Client: The target is the sigma 54 modulation protein / S30EA ribosomal protein from Tepidiphilus.

Target sequence: MKLELVCEGQTCHEIDKEELANRFSGAIRRFRDRVTWARVKLVDVRDETGAWAKRCVVQMRLRQRPQVVFAVTERVAQLAVERAVKRVQRVLERRFARPQTMPLPA

Starting nanobody, numbered sequentially along the chain: EVQLVESGGGLVQPGGSLTLSCAASGFTFSDSVMAWYRQAPGKKRELVAYILPSGFIYYMDSVKGRFTISRDNAKNSVYLQMNSLRAEDTAVYYCAKILSLGTDNPAASRDYWGQGTLVTVSS

The predicted pose of the binder on its target:
Amino acid sequence: MKLELVCEGQTCHEIDKEELANRFSGAIRRFRDRVTWARVKLVDVRDETGAWAKRCVVQMRLRQRPQVVFAVTERVAQLAVERAVKRVQRVLERRFARPQTMPLPA
Amino acid sequence: EVQLVESGGGLVQPGGSLTLSCAASGFTFSDSVMAWYRQAPGKKRELVAYILPSGFIYYMDSVKGRFTISRDNAKNSVYLQMNSLRAEDTAVYYCAKILSLGTDNPAASRDYWGQGTLVTVSS
């Protein structure tokens, strides 16, 4: 599994790239054999009112599944990152966690 | 009503120290992102530091190792300990409550600011 981390603009000054990579790698670790490639991109954007915000875009290529792409936008970069990490965990669990095995109801 | 009241500013010599305080009311403080901004005369307001409810802390590069942000949820207060002050730290310092941008945010999307406290560093 390969993780690429990209930041652009003023967002780069708010983040520690190594810490970010560690958090995302940790979130993917349980599913590392099923995620072939991931990219996390942090950029400055304007929100709906025209104010500056930080957008964390996550892309994950999965084995034998459609890729996952989503974004989290917040006022500060670390909050966008924290919410994106949690969403990675939930998405991968939904896609790959073994469902509780029960006999099919009659 | 959100209220943020900064205090602790003053005149100090280079190399000196000051502690800024911000007393907050009118919102759930422990769930909020709190920040310090500053604005020097003729310059744009800049982010100095912020602290998340999780305890994560950010500092701008020029203040790392010299400034410490902290919060006391029991007192609804956020602090900025400023050490090794330099002339370029001279500014009005503002406490801010940072809004979350979630899909159901209220129509007011602006952060809340205090009136500011002046810090002057001069020999």

Consultant: All the structures and effects here come from computation, not from experiment.

Client: The first step makes F56S and Y58D in the binder's CDR2, where F56 rests against target Q78 and Y58 against target E14. I only have budget for variants expected to improve binding. Does this qualify?

Consultant: It doesn't; predicted binding goes down, and no reliable bound arrangement emerges. Losing both rings probably removes packing surface, and aspartate may repel target E14. The starting design remains the parent sequence.

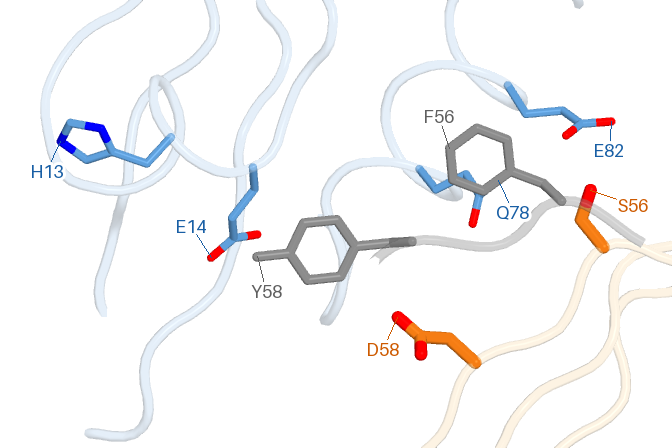
Binder edits F56S and Y58D, with old side chains gray, new ones orange, and target H13, E14, Q78 and E82 blue. The close-ups each come from a single predicted structure, whose polar contacts are dashed; some don't hold up in repeat predictions, and the text doesn't count them.

Client: Binder Y50, in CDR2, hydrogen-bonds to target E14 and the Q78 backbone and lies against V76 and Q78. Binder S109, in CDR3, touches target T49. Gain, loss or no change from Y50W with S109Y?

Consultant: A predicted loss, with the binder's placement uncertain. Tryptophan is bulkier and lacks tyrosine's hydroxyl, so it may fit poorly, though either edit could be responsible.

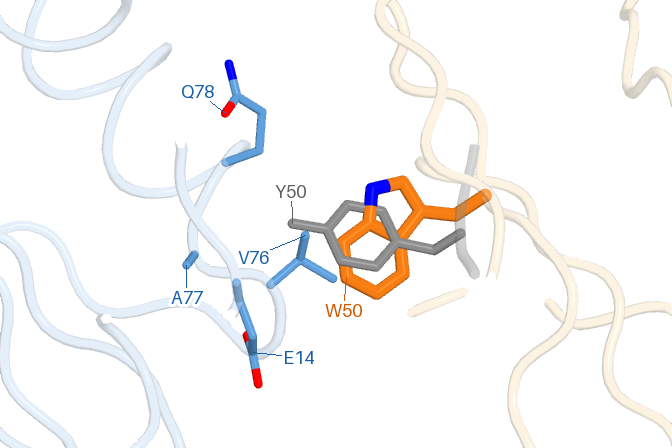
Binder edit Y50W beside target E14, V76, A77 and Q78.

Client: Binder L99, in CDR3, only grazes target R75. Predict the outcome of L99A on complex formation.

Consultant: Complex formation is predicted to be favoured, and this becomes the parent sequence. Alanine just brushes target E74 and R75, while binder S100 loses its hydrogen bond to target E74. The contacts don't explain the gain; perhaps the loop accommodates a small side chain more easily.

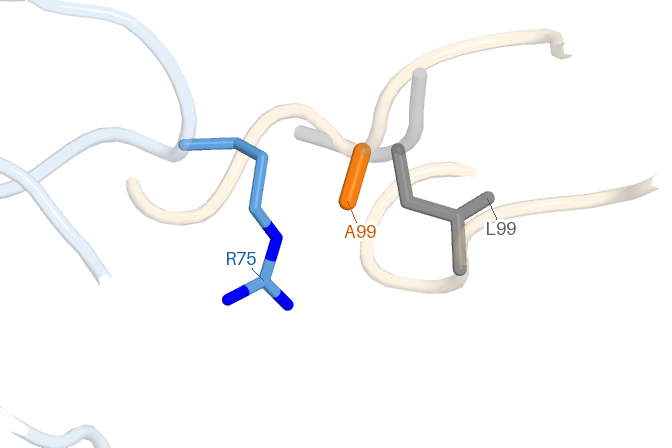
Binder edit L99A near target R75.

Client: Binder L101, in CDR3, lies across target T73, E74 and R75, and its backbone hydrogen-bonds to E74. Is the interaction likely to be reinforced by L101N?

Consultant: No, it is predicted to be undermined. Asparagine keeps the contacts with target E74 and bonds to the T73 backbone, but gives up packing against T73 and R75. Binder G102 also loses its backbone bond to target E74. The new polar contact apparently cannot replace leucine's nonpolar surface.

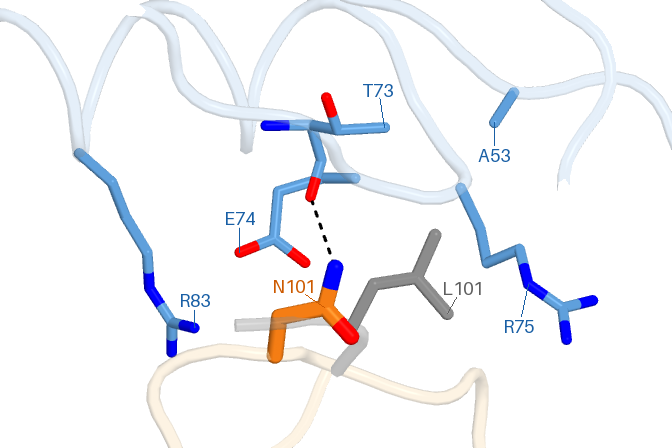
Binder edit L101N among target A53, T73, E74, R75 and R83.

Client: State how L101V, at that same leucine spanning target T73 to R75, alters the interaction.

Consultant: The modelled interaction is diminished. Valine holds on to target T73 and E74 but misses R75, and binder G102 again loses its bond. Being hydrophobic seems insufficient here without leucine's reach.

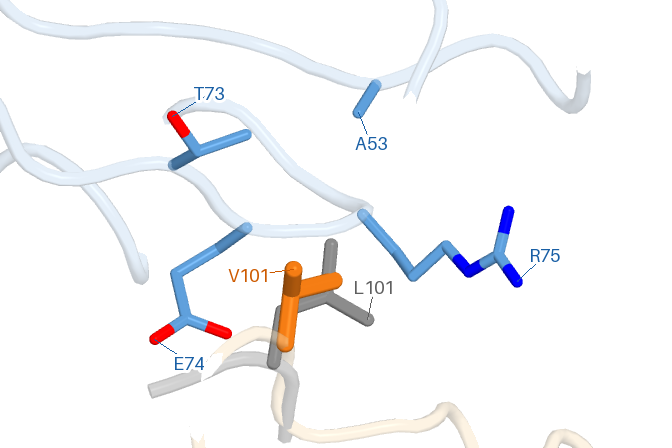
Binder edit L101V with target A53, T73, E74 and R75.

Client: The next step pairs Y58N with L101Y, replacing the binder's ring on target E14 and its leucine on target T73 to R75. Does it earn a place in my budget?

Consultant: It doesn't; computed binding falls. Binder N58 hydrogen-bonds to the backbone of target E14. Binder Y101 keeps leucine's contacts, adds packing against target D47 and A53, and hydrogen-bonds to D47. Losing the ring at 58 may outweigh those additions, but this step cannot separate the edits.

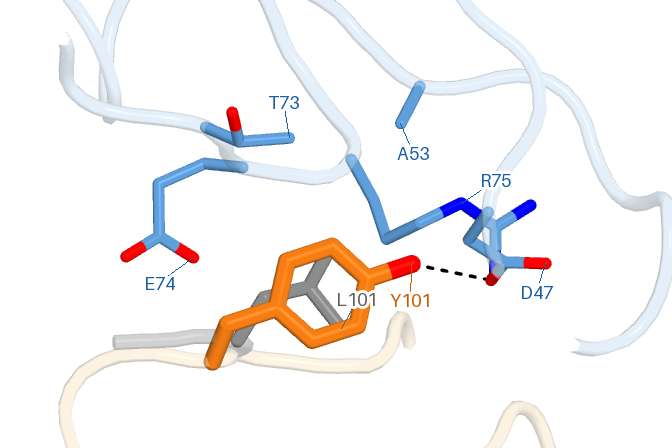
Binder edit L101Y amid target D47, A53, T73, E74 and R75.

Client: Binder F56 leans on target Q78, and binder L101 on target T73 to R75. Gain, loss or no change from F56Y with L101D?

Consultant: A large predicted loss, with no dependable pose to inspect. Aspartate would remove nonpolar surface and put a negative charge beside target E74, making it the likelier cause, although F56Y isn't isolated.

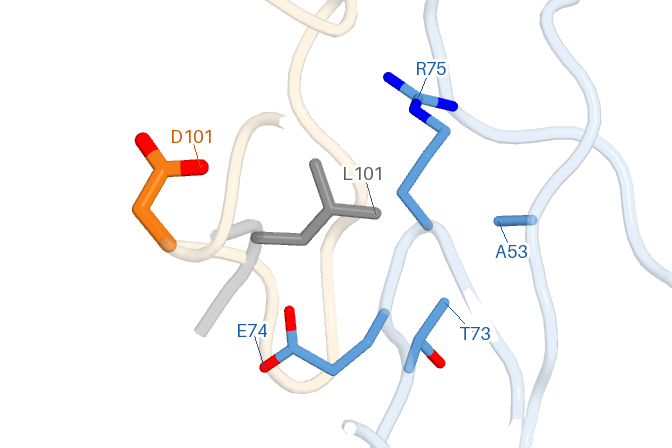
Binder edit L101D, overlaid on the parent's pose, with target A53, T73, E74 and R75.

Client: Binder S100, in CDR3, hydrogen-bonds to target R83. What does S100R do to complex formation?

Consultant: It is predicted to leave complex formation about the same, so the parent sequence keeps serine. Arginine trades that bond for packing against target L79, and binder G102 loses its bond to target E74. The new packing may roughly offset the losses.

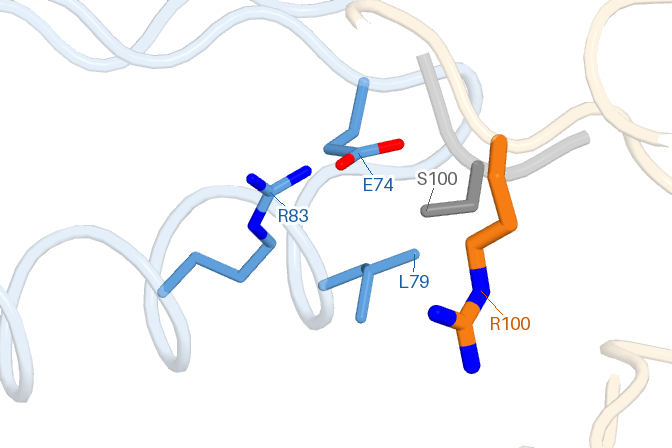
Binder edit S100R near target E74, L79 and R83.

Client: Take binder S100, bonded to target R83, together with binder L101, on target T73 to R75. Are S100G and L101D likely to reinforce the interaction?

Consultant: No, it is expected to be severely undermined, and the new contacts can't be assigned. Glycine removes a hydroxyl and may loosen the loop. Both variants carrying L101D fare very poorly, which suggests acid is unwelcome beside target E74, though each has another edit.

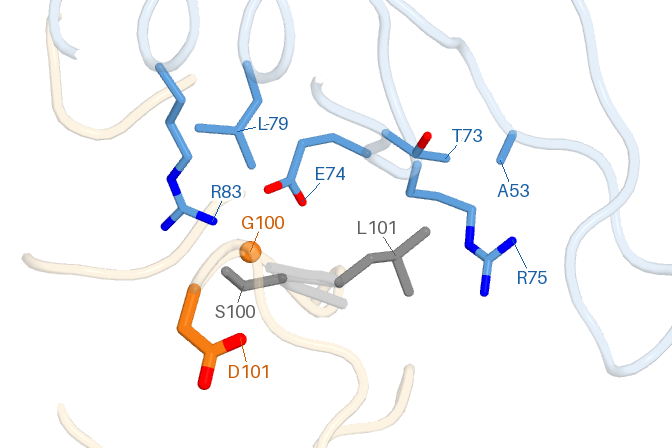
Binder edits S100G and L101D, overlaid on the parent's pose, with target T73, E74, R75, L79 and R83.

Client: Binder Y50 bonds to target E14 and nestles against E14, V76 and Q78; binder S100 bonds to target R83. State how Y50F with S100N alters the interaction.

Consultant: The predicted interaction is diminished, and the binding geometry is unclear. Phenylalanine keeps the ring but cannot hydrogen-bond to target E14. That is a plausible cost, though asparagine at 100 may contribute.

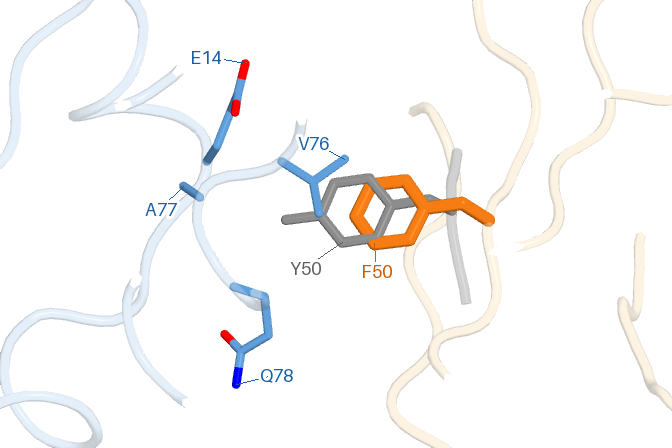
Binder edit Y50F with target E14, V76, A77 and Q78.

Client: Binder L52, in CDR2, contacts target Q78. Binder D111, in CDR3, sits against target R75 in a salt bridge. Does L52W with D111I qualify for my budget?

Consultant: It doesn't; predicted binding drops sharply, leaving no trustworthy pose. Isoleucine cannot pair with the charge of target R75, and tryptophan may crowd the helix carrying Q78. Either could account for the drop.

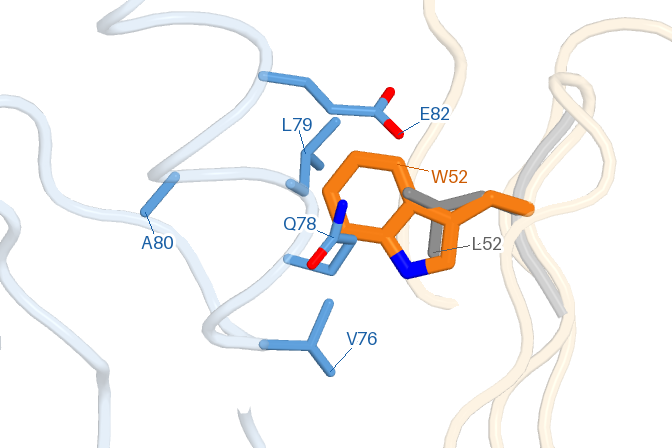
Binder edit L52W, overlaid on the parent's pose, with target V76, Q78, L79 and E82.

Client: Back to binder Y58, resting on target E14. Gain, loss or no change from Y58N alone?

Consultant: Loss, by prediction. Asparagine hardly reaches target E14, and binder Y50 loses its hydrogen bond to that glutamate. The ring may both cover the glutamate and position it for bonding. This edit could also explain the earlier loss alongside L101Y, leaving tyrosine at 101 unresolved.

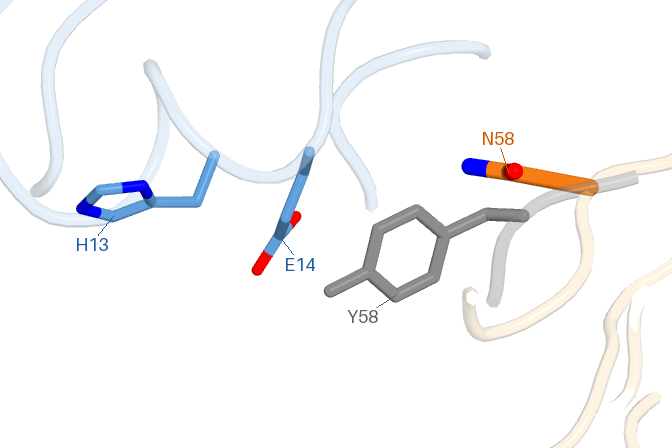
Binder edit Y58N beside target H13 and E14.

Client: Binder Y50 engages target E14, V76 and Q78, and binder F56 also meets target Q78. Predict how Y50R with F56L affects complex formation.

Consultant: It is predicted to be disfavoured. Leucine still meets target Q78, but arginine retains only V76, forming no salt bridge with E14. Binder Y58 also comes away from target E14. This patch seems to prefer fitted aromatic rings to a simple opposite charge.

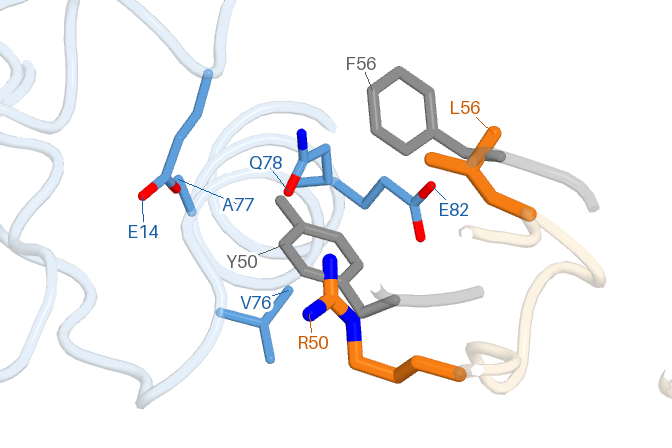
Binder edits Y50R and F56L with target E14, V76, Q78 and E82.

Client: Binder A99 skims target E74 and R75, while binder S109 now has no consistent partner. Are A99P and S109R likely to reinforce the interaction?

Consultant: Yes, reinforcement is predicted, and both enter the parent sequence. Binder R109 forms a salt bridge with target E48, and binder P99 presses against target R75. Binder V33 gains contact with target L79, while binder G102 loses its bond to target E74. Arginine's long reach to an acidic loop residue is a plausible benefit, but this step isolates neither edit.

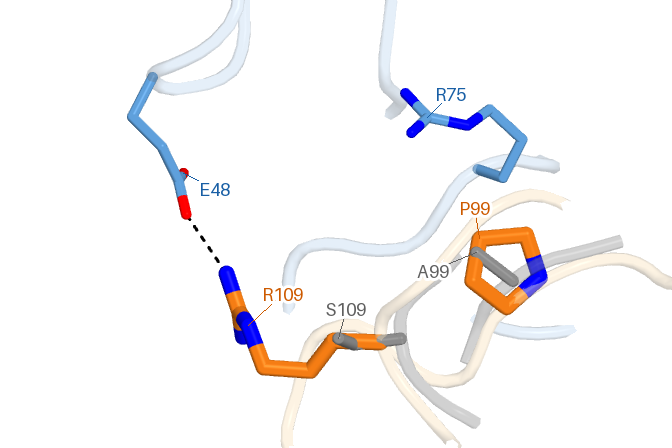
Binder edits A99P and S109R near target E48 and R75.

Client: Binder F56 lies on target Q78, and binder I98, in CDR3, on target R75 and V76. State how F56Y with I98L alters the interaction.

Consultant: The modelled interaction is enhanced, and both are carried forward. Binder Y56 touches and hydrogen-bonds to target E19 and Q78, whereas binder L98 only grazes target R75 and V76. Binder L52 picks up target L79, and binder G102 regains its bond. Tyrosine's hydroxyl plausibly suits those polar helix residues, though the credit belongs to the pair. The earlier loss with F56Y now points further toward L101D.

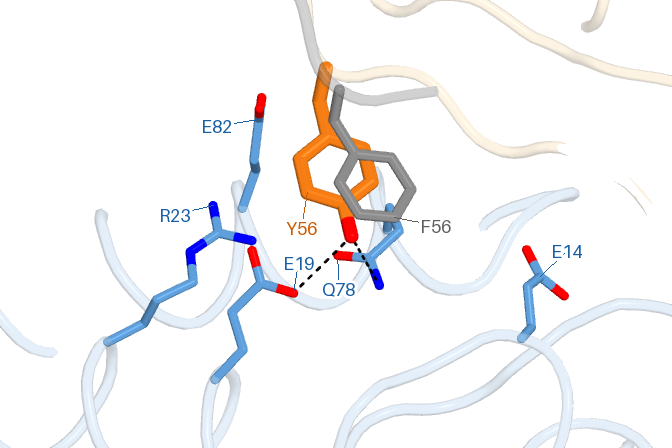
Binder edit F56Y among target E14, E19, R23, Q78 and E82.

Client: Binder V33, in CDR1, touches target L79. Binder L101 now covers target T73 and E74, keeping its backbone bond. Is V33I with L101S worth my budget?

Consultant: No; expected binding goes down. Isoleucine makes only glancing contact with target V76 and L79. Serine keeps the backbone bond and swaps packing for hydrogen bonds to target E74 and R83. Binder Y37 gains a bond to target R75, but binder Y56 loses target E19 and binder G102 loses its bond. Polar contacts again seem a poor substitute for leucine, although V33I may share the blame.

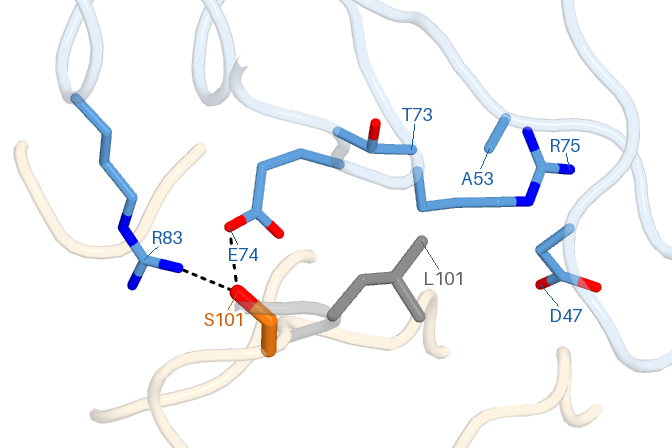
Binder edit L101S with target T73, E74, R75 and R83.

Client: Binder Y50 contacts target E14, V76 and Q78, and binder L101 contacts target T73 and E74. Gain, loss or no change from Y50H with L101Q?

Consultant: A large computed loss, with the pose too uncertain to read. Histidine may fall short of tyrosine's partners, while glutamine makes a nonpolar contact polar, so CDR2 and CDR3 may both lose their footing.

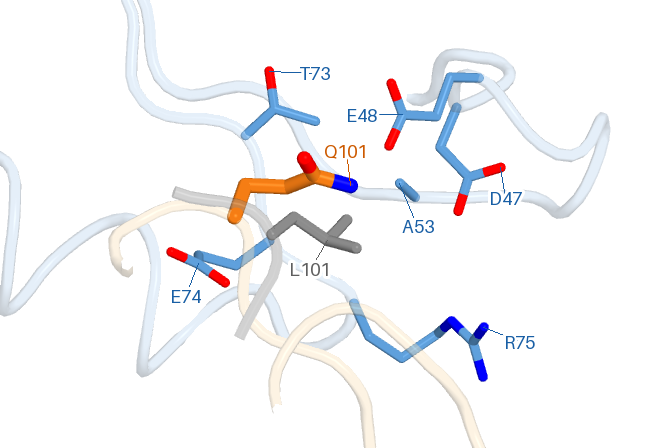
Binder edit L101Q near target D47, E48, T73, E74 and R75.

Client: In CDR3, binder P99 rests on target R75, and the backbone of binder G102 bonds to target E74. Predict the effect of P99E with G102D.

Consultant: Complex formation is predicted to be strongly disfavoured. Binder D102 forms a salt bridge with target R83 but loses the backbone bond, and binder E99 scarcely meets target E74. Binder S100 gains a bond to target E74 and binder L101 reaches target R75, yet binder Y56 loses target E19. The contacts don't explain so large a drop; added acids near target E74, or losing glycine's flexibility, might.

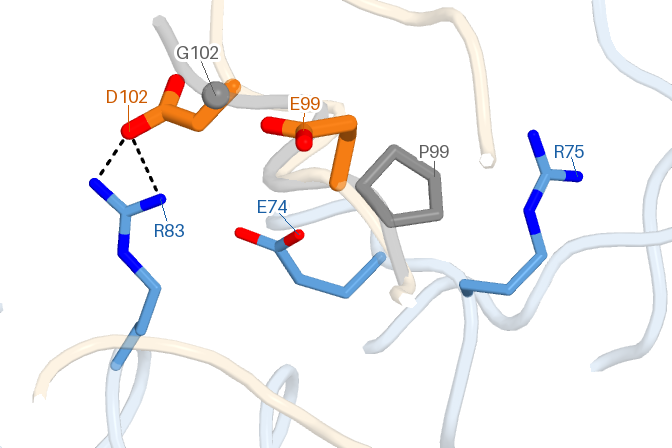
Binder edits P99E and G102D with target E74, R75 and R83.

Client: With binder P99 lying against target R75, is P99A likely to reinforce the interaction?

Consultant: Yes, it is predicted to be reinforced, and alanine is kept. It barely reaches target E74 and R75, but binder L101 and D111 both gain packing against that arginine. Alanine may let its neighbours settle better than rigid proline does. This also suggests S109R drove the earlier paired gain.

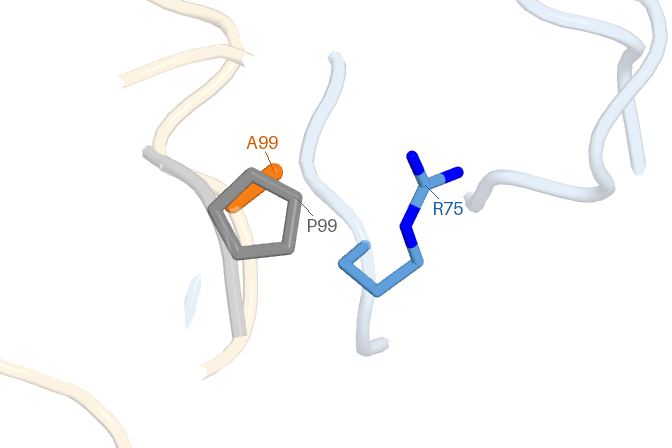
Binder edit P99A beside target R75.

Client: Which design comes out best overall?

Consultant: The one carrying F56Y, I98L, L99A and S109R, which is predicted to bind far better than the start.

Final sequence: EVQLVESGGGLVQPGGSLTLSCAASGFTFSDSVMAWYRQAPGKKRELVAYILPSGYIYYMDSVKGRFTISRDNAKNSVYLQMNSLRAEDTAVYYCAKLASLGTDNPAARRDYWGQGTLVTVSS

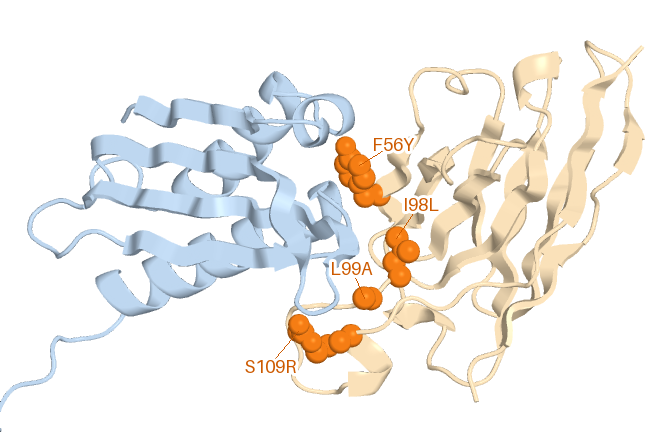
The final complex, with the target pale blue, the binder pale orange, and side chains that differ from the start as orange spheres.

Client: What does this target want from a binder?

Consultant: In CDR2, the predictions favour tyrosines against the target's polar helix residues: Y50 bonding to target E14 and the Q78 backbone, Y56 bonding to target E19 and Q78, and Y58 covering target E14. Nearby, binder V33 and L52 offer nonpolar surface to target L79, and binder S54 bonds to target E82.

In CDR3, they favour leucine at 101 across target T73 to R75, an aliphatic residue at 98, and a small alanine at 99. Charges are matched, with binder R109 facing target E48 and binder D111 facing target R75. Binder position 100 accepts serine or arginine.

They argue against shortening binder L101 or giving it a small polar side chain, and against removing the ring of binder Y58. On the weaker evidence of paired edits, they also disfavour replacing binder Y50 or D111, and adding acids at binder positions 99, 101 or 102, near target E74.